User: The target is proteasome activator complex subunit 2.

Target sequence: MAKPCGVRLSGEALKQVDVFRQNLFQEAEEFLYRFLPQKIIYLNQLLQEDSFNVTDLNSLRAPLDIPIPDPPPKDDEMETDKQEKKEVPKCGFLPGNEKVLALLALVKPEVWTLKEKCILVITWIQHLIPKIEDGNDFGVAIQEKVLERVNAVKTKVEAFQTTISKYFSERGDAVAKASKETHVMDYRALVHERDEAVYGDLRAMVLDLRAFYAELYHIISSNLEKIVNPKGEEKPSMY

Starting minibinder: MSREEIRAELYRIIAELEEYLGLDDEDVQVLRFHADNGGGISRLLYRDLAEKAKDRPEIRARLQRVYEENRKQ

Folding the sequences together gives this model.
Amino acid sequence: MAKPCGVRLSGEALKQVDVFRQNLFQEAEEFLYRFLPQKIIYLNQLLQEDSFNVTDLNSLRAPLDIPIPDPPPKDDEMETDKQEKKEVPKCGFLPGNEKVLALLALVKPEVWTLKEKCILVITWIQHLIPKIEDGNDFGVAIQEKVLERVNAVKTKVEAFQTTISKYFSERGDAVAKASKETHVMDYRALVHERDEAVYGDLRAMVLDLRAFYAELYHIISSNLEKIVNPKGEEKPSMY
Amino acid sequence: MSREEIRAELYRIIAELEEYLGLDDEDVQVLRFHADNGGGISRLLYRDLAEKAKDRPEIRARLQRVYEENRKQ
Repeated sequence: MAKPCGVRLSGEALKQVDVFRQNLFQEAEEFLYRFLPQKIIYLNQLLQEDSFNVTDLNSLRAPLDIPIPDPPPKDDEMETDKQEKKEVPKCGFLPGNEKVLALLALVKPEVWTLKEKCILVITWIQHLIPKIEDGNDFGVAIQEKVLERVNAVKTKVEAFQTTISKYFSERGDAVAKASKETHVMDYRALVHERDEAVYGDLRAMVLDLRAFYAELYHIISSNLEKIVNPKGEEKPSMY
Repeated sequence: MSREEIRAELYRIIAELEEYLGLDDEDVQVLRFHADNGGGISRLLYRDLAEKAKDRPEIRARLQRVYEENRKQ
């Protein structure tokens, strides 16, 4: 026998645990019945905005202030001057794409928010799983299945955060290449292709965020009785 | 009331609230969302809508009846 006695929580500690559990239930209720519908409505409105419905992708292009090289000199001058040509002026500060940055400012908070709400839901359901089992596991299996689905959503949302950071890295590399190889027009075109691609990615993220909220609403509301009471038959009191 | 009658009354009260509070009212939009997904009126939403309808006792009474009938389901 390792240890002969247990640990007893103080009366104040037990009270604080109970308050935490009550707050968690209230936050989940607010998420499911108020916040989630409001977000679906907002994301629908966002998808109606002109900035998410660009018809001419050329309108997304940002200025790329990389000097175009002078034509080569005549052949007889070219041979004598090739090694001694004056340096092409270096580029100044090269800003990002203002239109893409504006869309990122709208999408990044929404990606962050859904991740936080997934954590809330996961924490809430985990605190509802009974700690001692007597072989009646059907309700707990449902709770665990719902947790699996919410974690899958959280993972997809985390991938959006990675996609966003990769845009900055890859655009930065493309601009650096274009500014170094100024005579190769394809590297300039690559910068614009990156901006068009991330515009499509950001629009797809908003579509996916809306679908994820709808999925969460469905899986939680359809299983709510077993989520809140895995061993009983009482209906949830959230209505 | 039957489930069909409760849902018909729910859509009636939604339409009255839209007329009274406007189509853009955030709480009414959320209520319509829940109705469209087979749900009813949550206790938090009922409290806020009842406060917004305090000056229209007939709307508030119908809202209360639908809320109470839905809880019996």

However plausible, the structures and binding effects discussed here are computed predictions, not measurements.

Is the binder predicted to be weaker or stronger with Leu45Gln?

Expert: Weaker. Leu45, on the binder's third helix, only grazes the target's Arg34, yet with glutamine there the binder has no reliable predicted placement. So light a contact hardly explains the loss, though leucine may also support the binder's own fold. The starting design remains the incumbent.

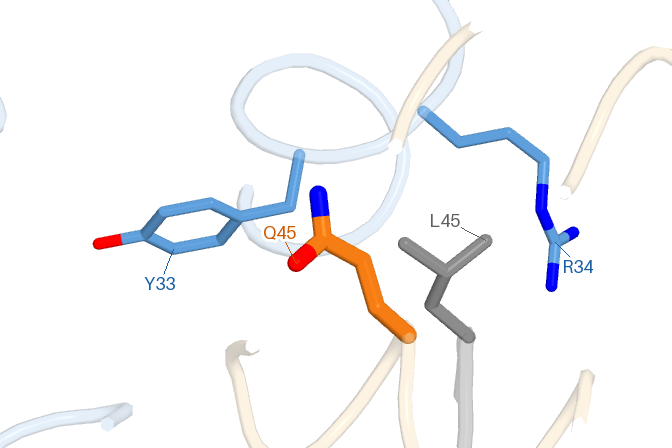
Leu45Gln near the target's Tyr33 and Arg34, with the old side chain in gray, the new one in orange and target residues in blue. In every panel, a dashed line is a polar contact in that particular model; the text counts only contacts that most of the models share.

User: Does Phe33Met leave the binder's affinity intact?

Expert: No, predicted affinity drops. Phe33, on the binder's second helix, rests against the target's Pro37, Ile40 and Tyr217. With methionine, no dependable binding arrangement emerges. A flexible chain probably covers this largely nonpolar patch less well than a broad, rigid ring, and Phe33 stays.

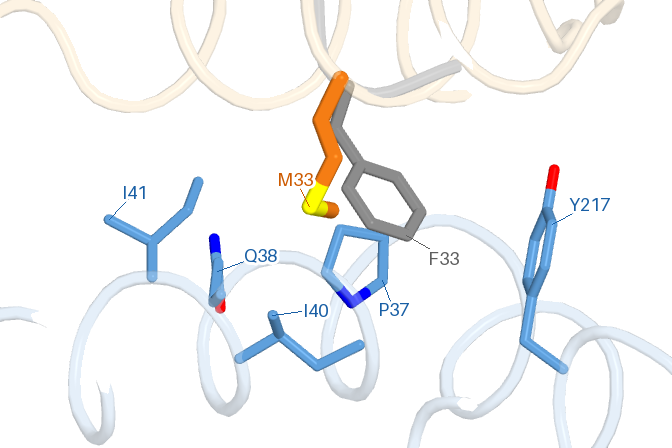
Phe33Met, overlaid on the earlier design's pose, with the target's Pro37, Ile40, Ile41 and Tyr217.

User: Relative to the incumbent, would Arg71Lys be expected to raise or lower binding?

Expert: Neither; it would likely leave binding about the same. Arg71, on the binder's fourth helix, has no consistent contact with the target, and lysine merely brushes the target's Tyr239. Exchanging one positive side chain for another seems to matter little here, so the incumbent stands.

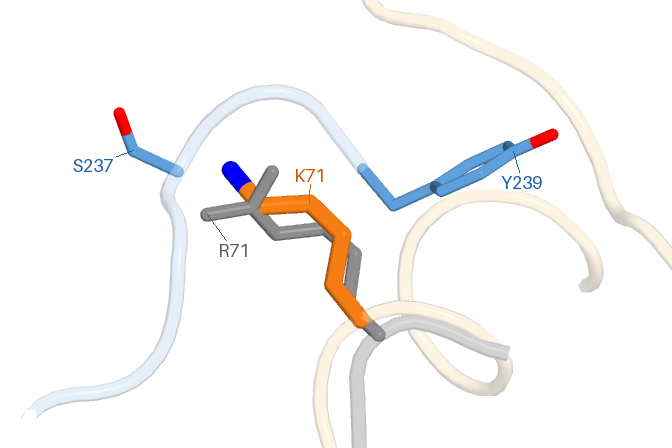
Arg71Lys with the target's Ser237 and Tyr239.

User: Would Val30Phe together with Arg71Val disrupt binding?

Expert: Yes, predicted binding is disrupted. Val30, on the binder's second helix, nestles against the target's Pro37 and Gln38, while the binder's Arg71 has no steady partner. The variant cannot be placed with confidence and is set aside. A ring may be too large for valine's space, but this round cannot separate the two substitutions.

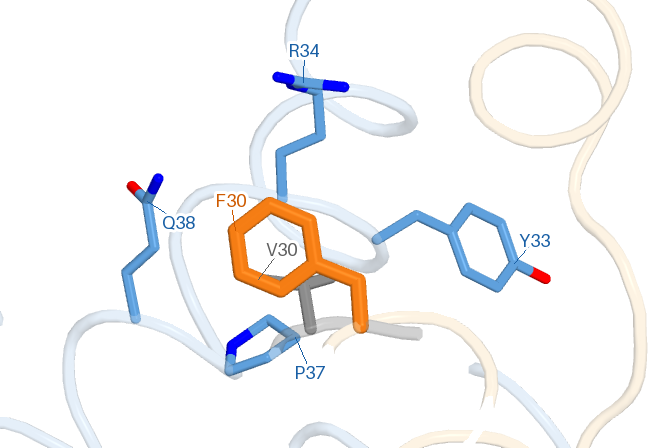
Val30Phe with the target's Tyr33, Arg34, Pro37 and Gln38.

User: Is binding better after Val30Tyr and Arg71Trp, or not?

Expert: Not better. It's predicted to be worse, and neither is kept. The fit of the binder's Val30 against the target's Pro37 and Gln38 again gives way to an uncertain pose. Crowding by an aromatic ring would account for both rounds, although both also remove the binder's positive charge at position 71.

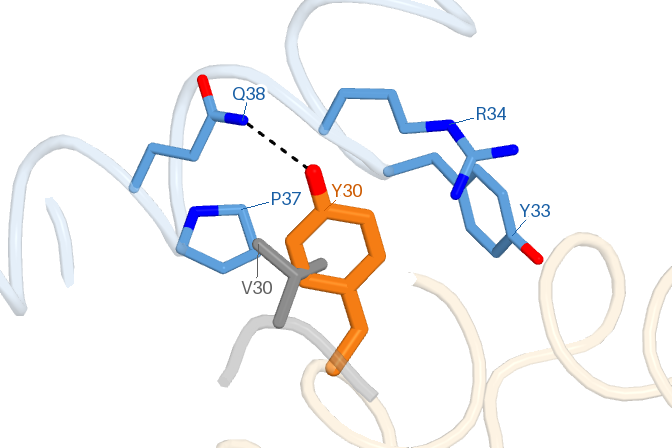
Val30Tyr beside the target's Tyr33, Arg34, Pro37 and Gln38.

User: Can you tell me whether Phe33Leu improves or worsens binding?

Expert: It worsens predicted binding. Where phenylalanine covers the target's Pro37, Ile40 and Tyr217, leucine yields no convincing complex. Leucine is hydrophobic too, so the patch appears to ask for size or flatness as well. The incumbent is unchanged.

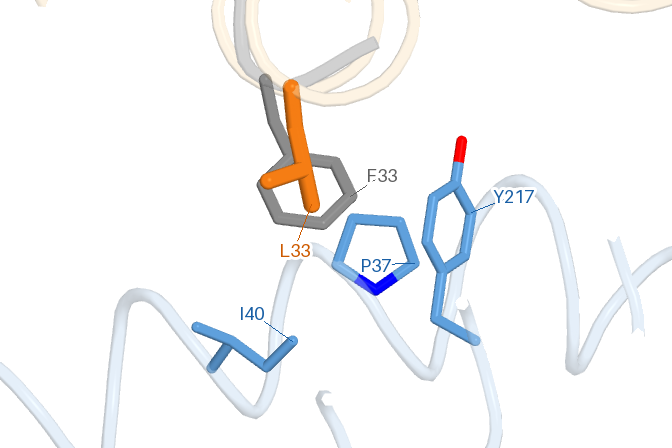
Phe33Leu with the target's Pro37, Ile40 and Tyr217.

User: Weaker or stronger: the binder with Phe33Ile?

Expert: Weaker, by prediction. Isoleucine also leaves the binder without a trustworthy pose on that patch. Flexible and branched nonpolar replacements all fall short, which suggests that the aromatic ring itself matters. The binder keeps Phe33.

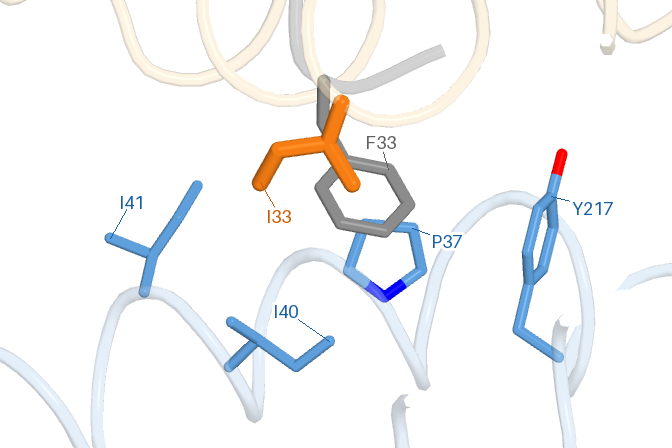
Phe33Ile with the target's Pro37, Ile40, Ile41 and Tyr217.

User: Does Glu26Gln leave affinity intact?

Expert: Yes, predicted affinity is essentially intact. Glu26, on the binder's second helix, lies against the target's Gln38 and hydrogen-bonds to it, whereas glutamine only skims it. The binder's Arg47 also comes near the target's similarly charged Arg34. That hydrogen bond seems dispensable, but with no gain the substitution is not adopted.

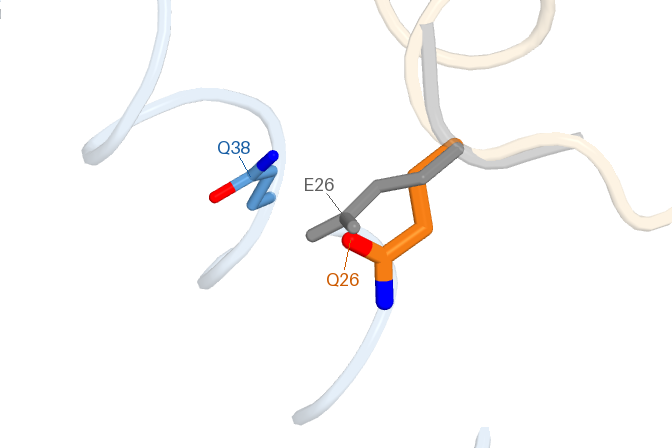
Glu26Gln with the target's Gln38.

User: Relative to the incumbent, would Ile6Leu with Asn37Phe be expected to raise or lower binding?

Expert: Raise it, most likely, and by a large margin. This becomes the incumbent. Position 6, on the binder's first helix, makes no lasting target contact before or after. On its second helix, Asn37 leans on the target's Tyr217, while Phe37 only grazes it.

The binder as a whole shifts, however. Its Gly38 backbone now hydrogen-bonds to the target's Tyr217, its Ser42 hydrogen-bonds to the target's Glu30, and its Leu45 settles against the target's Arg34. In exchange, its His34 loses hydrogen bonds to the target's Tyr217 and Tyr33 backbone, along with its packing against Tyr33. The gain may come from this reseating, and neither substitution can be credited alone.

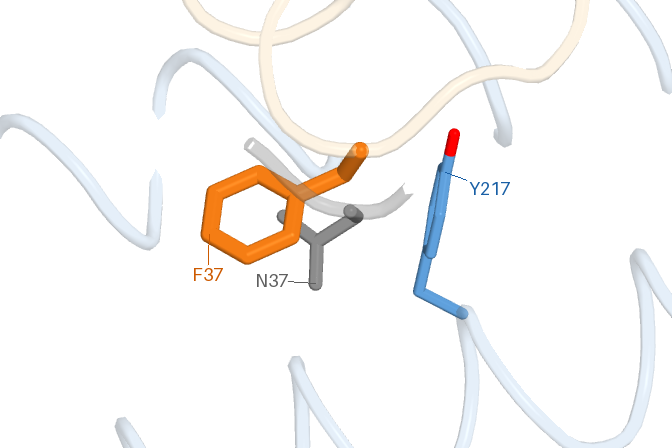
Asn37Phe with the target's Tyr217.

User: Would Arg43Ser disrupt binding?

Expert: Yes, predicted binding is severely disrupted. In the incumbent, Arg43 on the binder's third helix hydrogen-bonds through its backbone to the target's Glu30. The serine variant has no reliable pose. Serine could make the same backbone bond, so that contact doesn't explain the loss. Arginine's positive charge may suit the target's acidic Glu29 and Glu30, and it is retained.

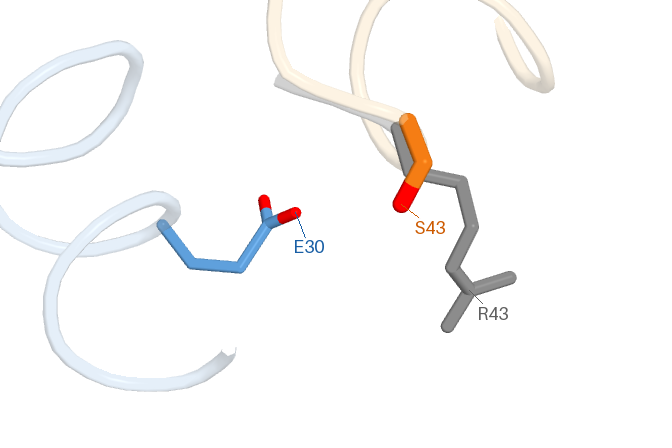
Arg43Ser, overlaid on the earlier design's pose, with the target's Glu30.

User: Is binding better after Val30Leu and Leu45Val, or not?

Expert: Not better. It's predicted to be far worse, so the incumbent holds. The binder's Val30 fits against the target's Pro37 and Gln38, and its Leu45 against the target's Arg34. With the two exchanged, the placement becomes uncertain. One site may be overfilled and the other underfilled, but their shares of the loss are unresolved.

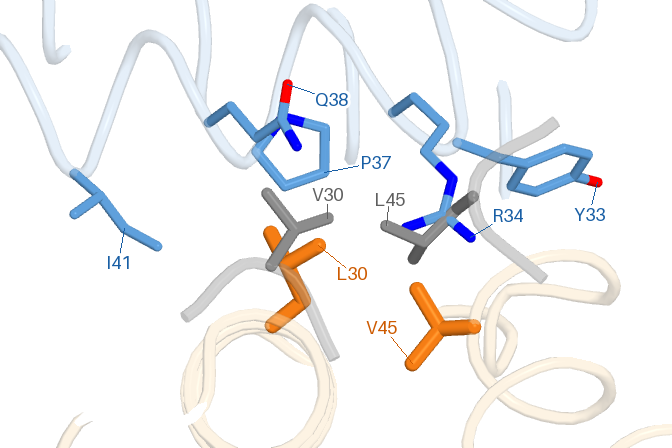
Val30Leu and Leu45Val with the target's Tyr33, Arg34, Pro37, Gln38 and Ile41.

User: Can you tell me whether Asp48Trp improves or worsens binding?

Expert: It worsens it greatly in the predictions. Asp48, on the binder's third helix, forms a salt bridge with the target's Arg34, and with tryptophan no credible complex emerges. Losing the charge pair, adding a bulky ring, or both could be responsible. Asp48 stays.

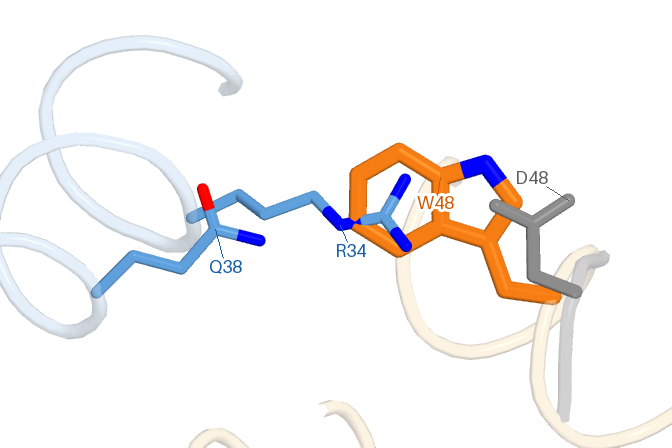
Asp48Trp, overlaid on the earlier design's pose, with the target's Arg34 and Gln38.

User: Is the binder weaker or stronger with Leu44Glu?

Expert: Stronger, as modelled, and this is the new incumbent. Like leucine, Glu44 on the binder's third helix lies against the target's Glu30 and makes a backbone hydrogen bond to it. It also brings two negative charges close, normally a penalty, so the local contacts don't explain the gain. Its neighbors may: the binder's Ser42 trades packing against the target's Tyr33 for Glu30, and its Arg43 gains a hydrogen bond to the target's Gln26.

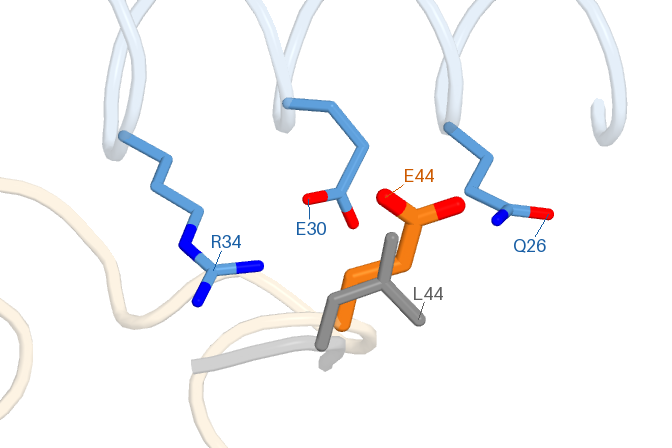
Leu44Glu with the target's Gln26, Glu30 and Arg34.

User: Does Leu45Val on its own leave affinity intact?

Expert: No, computed affinity drops, and Leu45 is kept. Valine still meets the target's Arg34, but the surroundings rearrange. The binder's Ser42 moves its packing from the target's Glu30 to Tyr33 and Arg34. The binder's Glu44 gains contact with Arg34 but loses its backbone bond to Glu30, and its Arg43 loses the bond to the target's Gln26. Leucine's longer reach may hold this stretch in a better position.

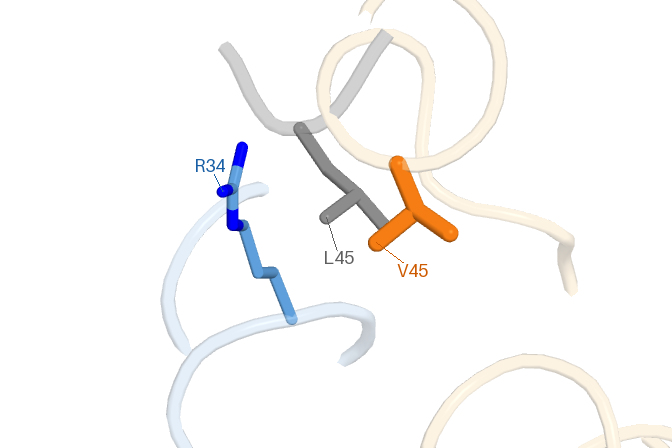
Leu45Val with the target's Arg34.

User: Relative to the incumbent, would Gly40Met be expected to raise or lower binding?

Expert: Raise it, most likely, and it is carried forward. Gly40, in a binder loop, scarcely reaches the target's Tyr33. Methionine lies against both Tyr33 and the target's Glu29, plausibly covering surface that glycine leaves bare. The binder's His34 also regains its packing against Tyr33 and its hydrogen bond to that residue's backbone, though the binder's Arg43 lets go of the target's Gln26.

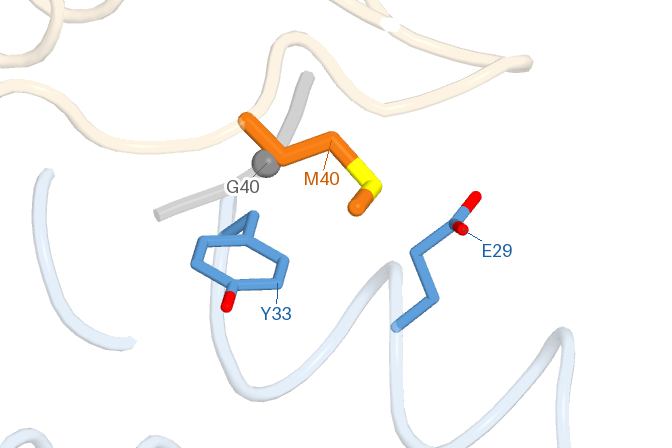
Gly40Met with the target's Glu29 and Tyr33.

User: Which design is best overall, and what does this target want from a binder?

Expert: The best carries Ile6Leu, Asn37Phe, Gly40Met and Leu44Glu. It is predicted to bind far better than the start, with a confidently modelled interface.

Its sequence: MSREELRAELYRIIAELEEYLGLDDEDVQVLRFHADFGGMISRELYRDLAEKAKDRPEIRARLQRVYEENRKQ

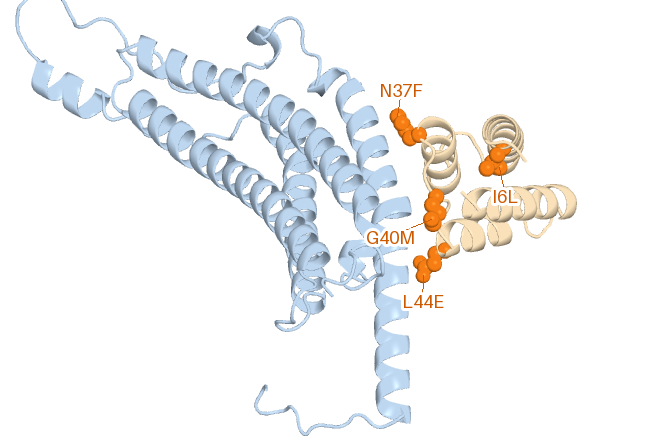
The final complex, with the target in pale blue, the binder in pale orange and side chains that differ from the start as orange spheres.

On the binder's second helix, the predictions favor aromatic Phe33 against the target's Pro37, Ile40, Ile41 and Tyr217, and compact Val30 against the target's Pro37 and Gln38. The binder's Gln29 and His34 add contacts with the target's Ile41 and Tyr33, respectively. Leu6 and Phe37 are favored as a pair, although neither is a main contact in the final complex.

The target's Arg34 is met by acidic side chains at binder positions 27 and 48 and by leucine at 45. Around the target's Glu29 and Glu30, the favored binder offers a long nonpolar Met40, a hydrogen-bonding Ser42, and Arg43 and Glu44, both bonding through their backbones. Its Arg71 also ends up in a salt bridge with the target's Glu29.

The predictions argue against nonaromatic replacements at binder position 33, glutamine or valine at 45, serine at 43 and tryptophan at 48. Larger side chains at 30 also look unfavorable, though they appear only alongside other substitutions.